# Designing a minibinder for a leucine-rich PPR protein

The target is the leucine-rich PPR motif-containing protein, mitochondrial-like, from Wasmannia auropunctata.

Target sequence: LNVSIQNIIRYANDFVDSSCSRQALTDVGQIGLKLGREKLCFAIFEAMRCKGIEIRPHFYWPLLIASRNKGEAKIYSLLKSMTDADVEMDFDTLLHYVYPYINTARPIDTLQRLQLCNIPKVIMFTPLLSFLLQHNR

Starting binder: SGIKAIVKLIRKLFDKMFDDEELEKLAKEVLKDFQEEYEKAKSEKEKKKVEKKFLKRMKKILKLAKN

Folding the sequences together gives this model.
Amino acid sequence: LNVSIQNIIRYANDFVDSSCSRQALTDVGQIGLKLGREKLCFAIFEAMRCKGIEIRPHFYWPLLIASRNKGEAKIYSLLKSMTDADVEMDFDTLLHYVYPYINTARPIDTLQRLQLCNIPKVIMFTPLLSFLLQHNR
Amino acid sequence: SGIKAIVKLIRKLFDKMFDDEELEKLAKEVLKDFQEEYEKAKSEKEKKKVEKKFLKRMKKILKLAKN
């Protein structure tokens, strides 16, 4: 599974051509994540974009899970990658796969850092409220 | 109790969240209602119901703000 970036891109394109399914792309992303192959996941996302397949927010969940113990800066980096790719941020992603993995002790600072990732206030706020309520009872 | 601390924290977030004074006022009223209902709730089931109501009302307010 130690492959060059060129081979990763070639494999992702071949896989997309052979399967043409969103589920297959999600499954390969999870395998890549399981094997520590973040580059494979991004190569697959690029292949999907080239084929006109929409990148859904939950396609990032395996990447967020794998990064949960690598420092919060990695989580913010992934969020910026999502919004730079025009992937719409949603409630479930923030509640279950972001807020548990970053510092929320000072929620005002958390909101400011999320704004730097181009996440709208209207999207980020109710999942933050839900997270705070669940974890401060 | 812990609910007073959480409400205080959420209230501070409202000070920074809303540009529209009328929406901010409405959000603070919703927060006050939430605290009163939560403090009256006697079971975890009732508290979760109050929390769901609060989040639903906040979602409506935030859709009006569109920021």

All structures and binding effects described here are computed, not measured.

## 1. Glu51Trp

Glu51, in the binder's third helix, touches target Leu133 and forms a salt bridge with Arg137. Would Glu51Trp bind less well than the starting design, our first reference?

Result: Yes, it is predicted to bind far less well. No reliable bound arrangement emerges, so the bulky ring is only a suspected cause.

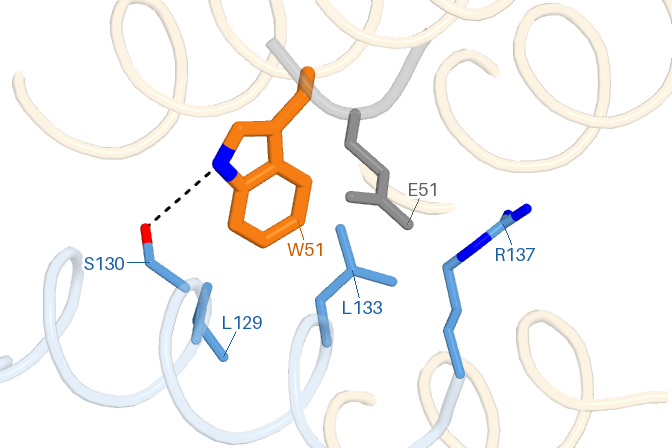
Glu51Trp near target Leu133 and Arg137, with the old side chain gray, the new one orange and target residues blue. The close-ups each come from a single predicted structure, whose polar contacts are dashed; the text counts only contacts that most of the models share.

## 2. Glu51Tyr

Is it true that Glu51Tyr, placing a phenol beside target Leu133 and Arg137, would leave binding unaffected?

Result: No, predicted binding drops sharply, and the binder's placement is again uncertain. Large aromatic rings seem to fit poorly here.

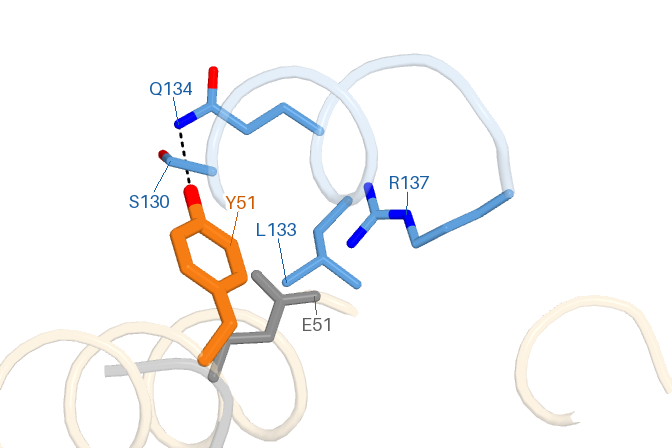
Glu51Tyr near target Leu133, Gln134 and Arg137.

## 3. Met17Phe

Met17, in the binder's first helix, rests against target Lys121 and Phe125. Weaker or stronger: the binder with Met17Phe?

Result: Stronger in the prediction, and this becomes the reference. The ring keeps both partners and may fit them more snugly than flexible methionine. Binder Leu9 and Ile10 gain target Leu132 and Leu133 respectively, while binder Glu51 and Leu55 lose target Leu133 and Leu129.

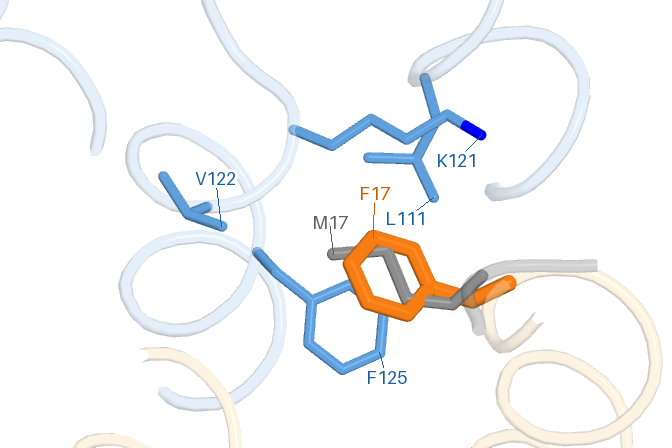
Met17Phe near target Lys121 and Phe125.

## 4. Leu9Tyr/Phe17Tyr

Binder Leu9 touches target Pro107 and Leu132, and binder Phe17 touches target Lys121 and Phe125. Is there any benefit from Leu9Tyr/Phe17Tyr?

Result: None. It is a large predicted liability. Yet the old contacts survive, Tyr9 hydrogen-bonds to the backbone of target Ala105, and Tyr17 adds target Leu111. These contacts do not explain the loss, though burying a hydroxyl may be costly.

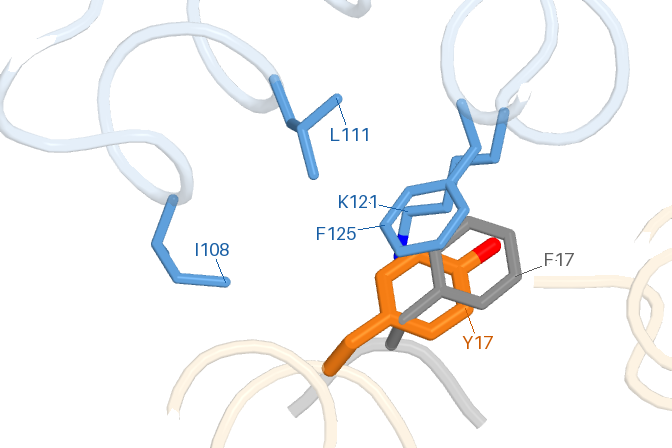
Phe17Tyr near target Leu111, Lys121 and Phe125.

## 5. Phe17Asn/Lys66Glu

Binder Phe17 lies against target Lys121 and Phe125, while Lys66, in the binder's tail, has no lasting partner. Is binding preserved, improved or reduced following Phe17Asn/Lys66Glu?

Result: Predicted binding is greatly reduced, with no dependable pose. Small, polar asparagine probably cannot replace the ring's packing, although the charge reversal may contribute.

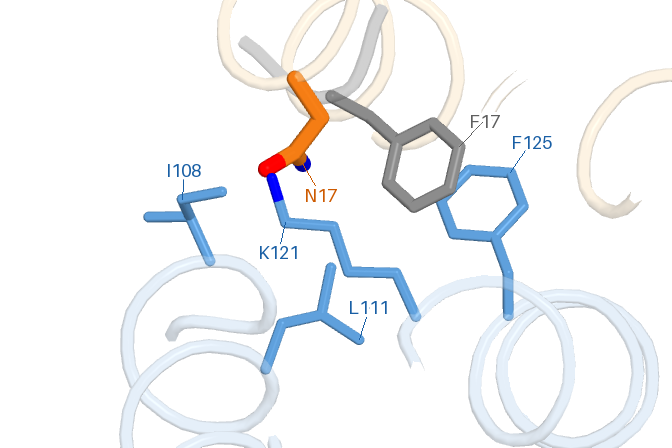
Phe17Asn, laid onto the reference's pose, near target Lys121 and Phe125.

## 6. Phe34Val/Glu51Gln

Phe34, in the binder's second helix, contacts target Leu133, and binder Glu51 now only grazes target Arg137. Would Phe34Val/Glu51Gln bind less well than the reference?

Result: Yes, far less well by prediction, and no clear complex emerges. Valine may be too short to cover target Leu133, but its effect cannot be separated from the lost charge.

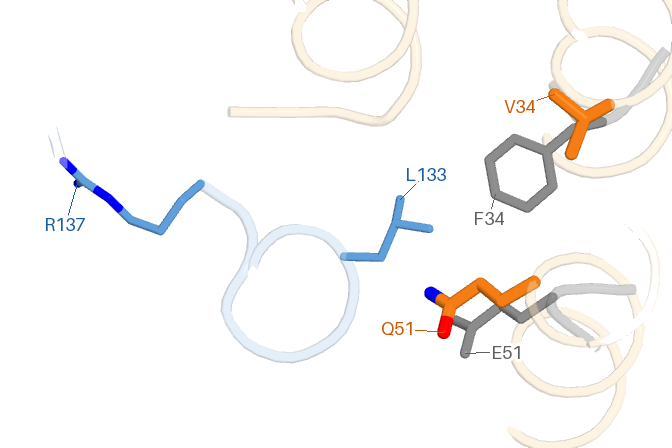
Phe34Val/Glu51Gln near target Leu133 and Arg137.

## 7. Phe34Arg/Leu62Ile

Binder Phe34 meets target Leu133, and binder Leu62, in the third helix, meets target Phe125. Would Phe34Arg/Leu62Ile leave binding unaffected?

Result: No, computed binding falls steeply, leaving no trustworthy pose. A charge against leucine could be responsible, as could isoleucine's different branching.

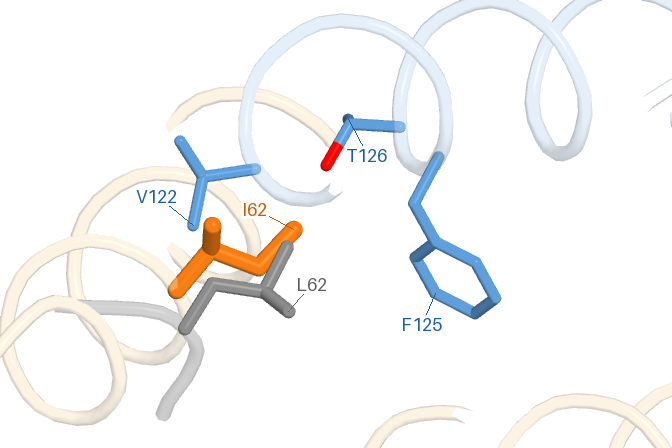
Leu62Ile near target Val122, Phe125 and Thr126.

## 8. Leu55Phe

Leu55, in the binder's third helix, sits against target Ser130. Weaker or stronger with Leu55Phe?

Result: Much weaker, as modelled. The ring reaches target Thr126, Leu129 and Leu133 as well as Ser130, but binder Met58 loses target Leu129. A larger side chain may touch more while crowding its neighbours.

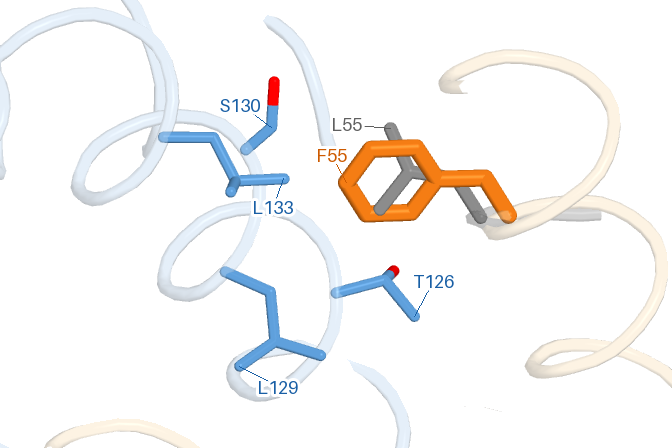
Leu55Phe near target Thr126, Leu129, Ser130 and Leu133.

## 9. Phe14Ala

Phe14, in the binder's first helix, leans on target Phe125. Does Phe14Ala preserve, improve or reduce binding?

Result: It reduces predicted binding. Alanine makes no lasting contact, and binder Met58 picks up target Phe125 and Thr126, apparently without making up for the missing ring.

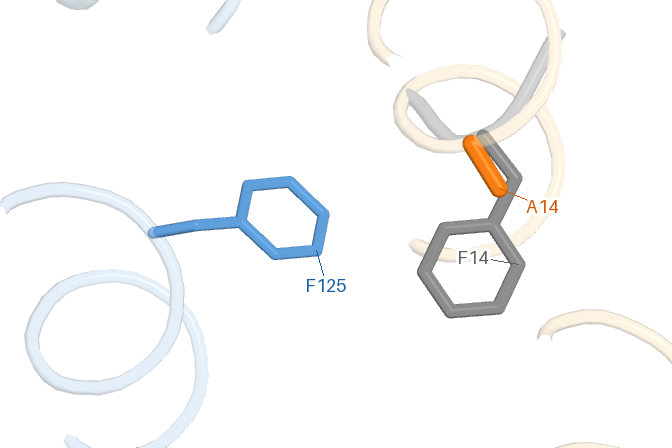
Phe14Ala near target Phe125.

## 10. Leu9Gln/Leu13Tyr

Along the first helix, binder Leu9 touches target Pro107 and Leu132, and binder Leu13 touches target Pro107, Ile108 and Phe125. Any benefit from Leu9Gln/Leu13Tyr?

Result: None. The predicted penalty is severe, and the pose is unresolved. Both edits bring polar groups to a greasy surface, and tyrosine adds bulk, so either could be at fault.

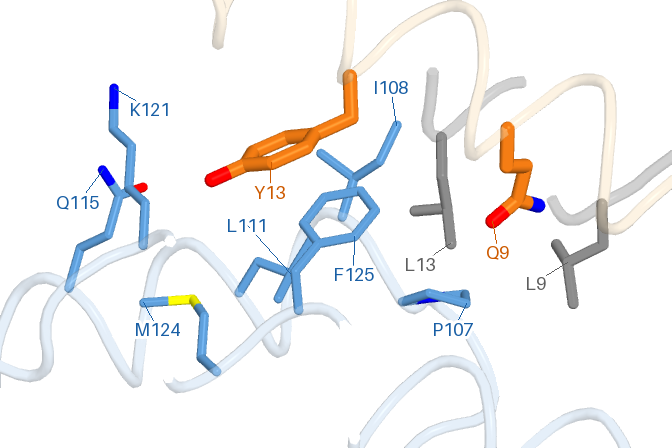
Leu9Gln/Leu13Tyr near target Pro107, Ile108 and Phe125.

## 11. Ile6Lys

Ile6, early in the binder's first helix, contacts target loop residue Asn136. Would Ile6Lys bind less well than the reference?

Result: No, it is predicted to bind better and is carried forward. Lys6 lies against target Arg137, a like-charge pairing that hardly explains the gain. The helix may settle differently: binder Phe17 gains target Ile108, Gln112 and Gln115, while binder Leu9 loses its packing on target Pro107 and Leu132, and binder Ile10 loses target Leu133.

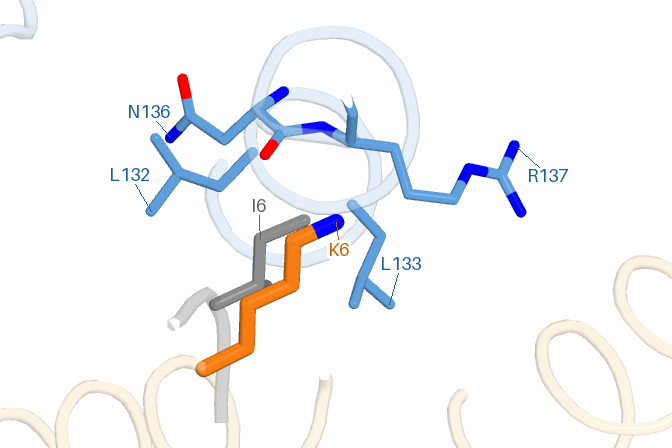
Ile6Lys near target Asn136 and Arg137.

## 12. Leu9Asp/Lys16Glu

Binder Leu9 now just brushes target Pro107, and binder Lys16, on the same helix, has no regular partner. Is it true that Leu9Asp/Lys16Glu would leave binding unchanged?

Result: No, predicted binding rises, and both edits join the reference. Asp9 makes no persistent contact, while Glu16 touches target Ile108. Binder Leu13 gains target Leu111, and binder Phe17 trades target Gln112 for Met124 and Phe125. Closer hydrophobic packing may be the reason, but neither edit can be credited alone.

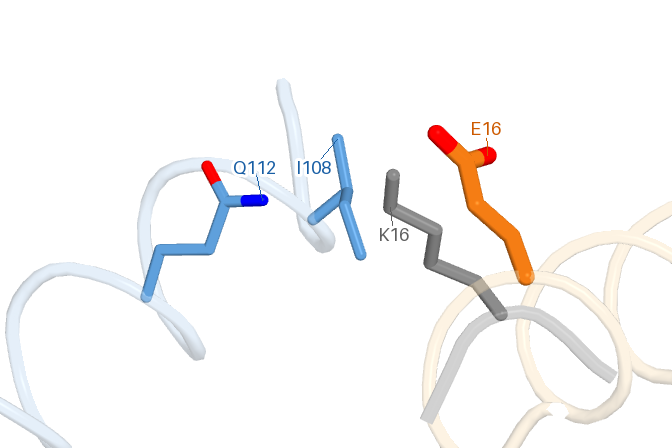
Lys16Glu near target Ile108 and Gln112.

## 13. Lys63Arg

Lys63, late in the binder's third helix, makes no sustained target contact. Weaker or stronger with Lys63Arg?

Result: Neither. Predicted binding is about the same, so the reference stays. Binder Leu55 regains target Leu129, but Arg63 finds no partner, which probably makes this charge-preserving swap unimportant.

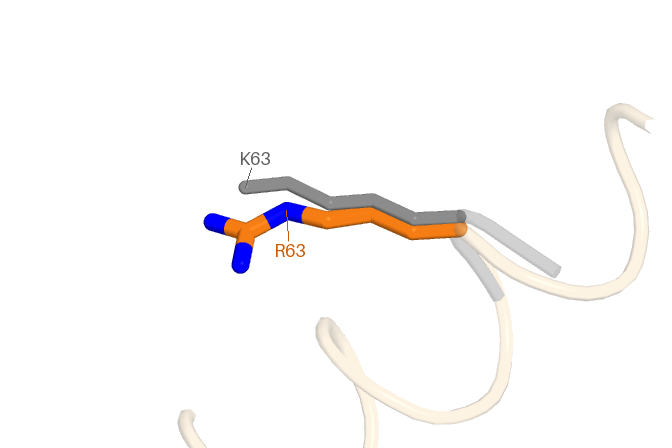
Lys63Arg, with no target residue close enough to draw.

## 14. Phe18Leu/Phe54Met

Binder Phe18, in the first helix, covers target Lys121 and Phe125, and binder Phe54, in the third, covers target Leu129 and Leu133. Is binding preserved, improved or reduced following Phe18Leu/Phe54Met?

Result: Greatly reduced in the prediction. Leu18 has no stable contact, and Met54 only skims target Leu133. Hydrophobicity alone seems insufficient, with a ring's shape needed at one or both positions.

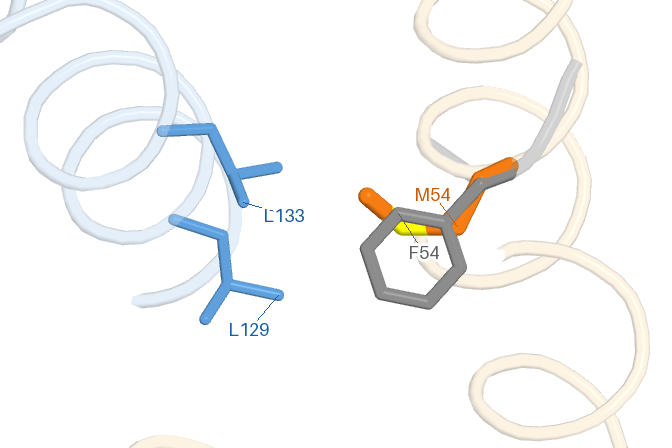
Phe54Met near target Leu129 and Leu133.

## 15. Glu51Ile

In the current reference, binder Glu51 rests on target Leu133. Any benefit from Glu51Ile?

Result: No predicted benefit and no harm, so Glu51 stays. Isoleucine keeps that contact, and binder Leu55 gains target Leu129. The charge appears dispensable here, suggesting that the aromatic variants suffer from bulk, although they start from another reference.

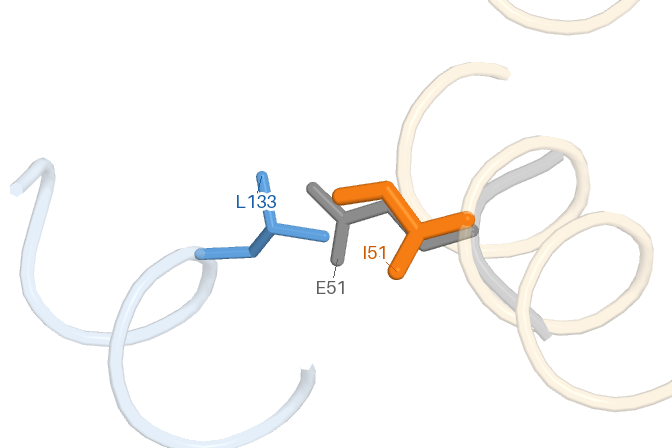
Glu51Ile near target Leu133.

## 16. Ile10Phe/Lys25Pro

Binder Ile10 touches target Leu129, while Lys25, in the binder's second helix, has no consistent target partner. Would Ile10Phe/Lys25Pro bind less well than the reference?

Result: No, it is expected to bind better, and both edits are kept. Phe10 spans target Leu129, Leu132 and Leu133, while Pro25 stays unengaged. Binder Leu55 gains target Thr126, and binder Met58 gains target Phe125. The broad ring plausibly covers the leucine patch better, though proline's effect on the backbone may also matter.

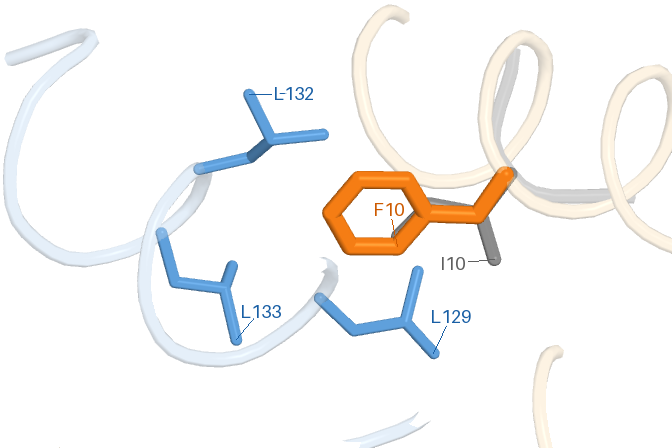
Ile10Phe near target Leu129, Leu132 and Leu133.

## 17. Lys6Asp/Phe17Ser

Binder Lys6 touches target Asn136, close to the like-charged Arg137. Binder Phe17 nestles among target Ile108, Leu111, Gln115, Lys121, Met124 and Phe125, with a backbone hydrogen bond to Lys121. Would Lys6Asp/Phe17Ser leave binding unaffected?

Result: No, predicted binding drops heavily, with no convincing pose. Losing the ring probably outweighs any attraction between aspartate and target Arg137, though the edits are not tested separately.

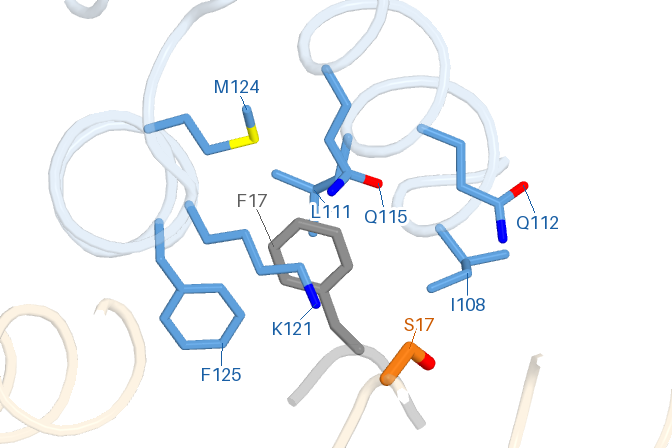
Phe17Ser, laid onto the reference's pose, near target Ile108, Leu111, Lys121 and Phe125.

## What the target wants

The best design carries Ile6Lys/Leu9Asp/Ile10Phe/Lys16Glu/Met17Phe/Lys25Pro. It is predicted to bind far better than the start, with a confidently modelled interface.

Final binder: SGIKAKVKDFRKLFDEFFDDEELEPLAKEVLKDFQEEYEKAKSEKEKKKVEKKFLKRMKKILKLAKN

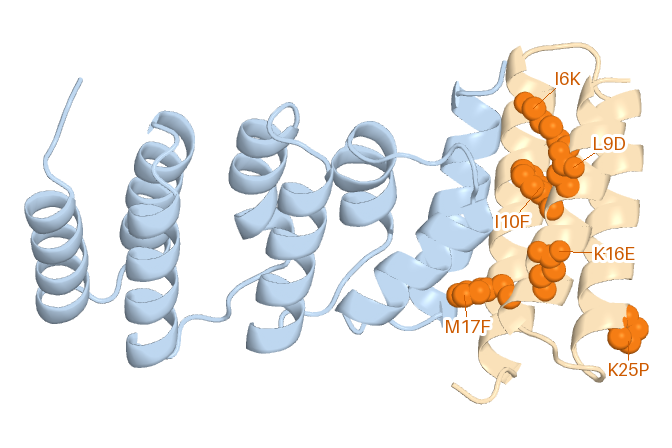
The final complex, with the target pale blue, the binder pale orange and side chains that differ from the start as orange spheres.

The predictions favor well-fitted hydrophobic cover over two target patches. Around target Phe125, that means binder Phe14, Phe17 and Phe18, supported by Leu13, Met58 and Leu62. Over target Leu129, Leu132 and Leu133, it means binder Phe10, Phe34 and Phe54. Single edits support the rings at binder positions 14 and 17, while the others rest on paired edits.

Charged residues suit the margins, at binder positions 6, 9 and 16. Target Arg137 takes a hydrogen bond from binder Tyr38 and a salt bridge from binder Glu51, although isoleucine at 51 is predicted to serve about as well.

The predictions argue against shrinking the binder's interface phenylalanines, putting polar groups in the middle of either patch, or adding aromatic bulk at binder positions 51 and 55.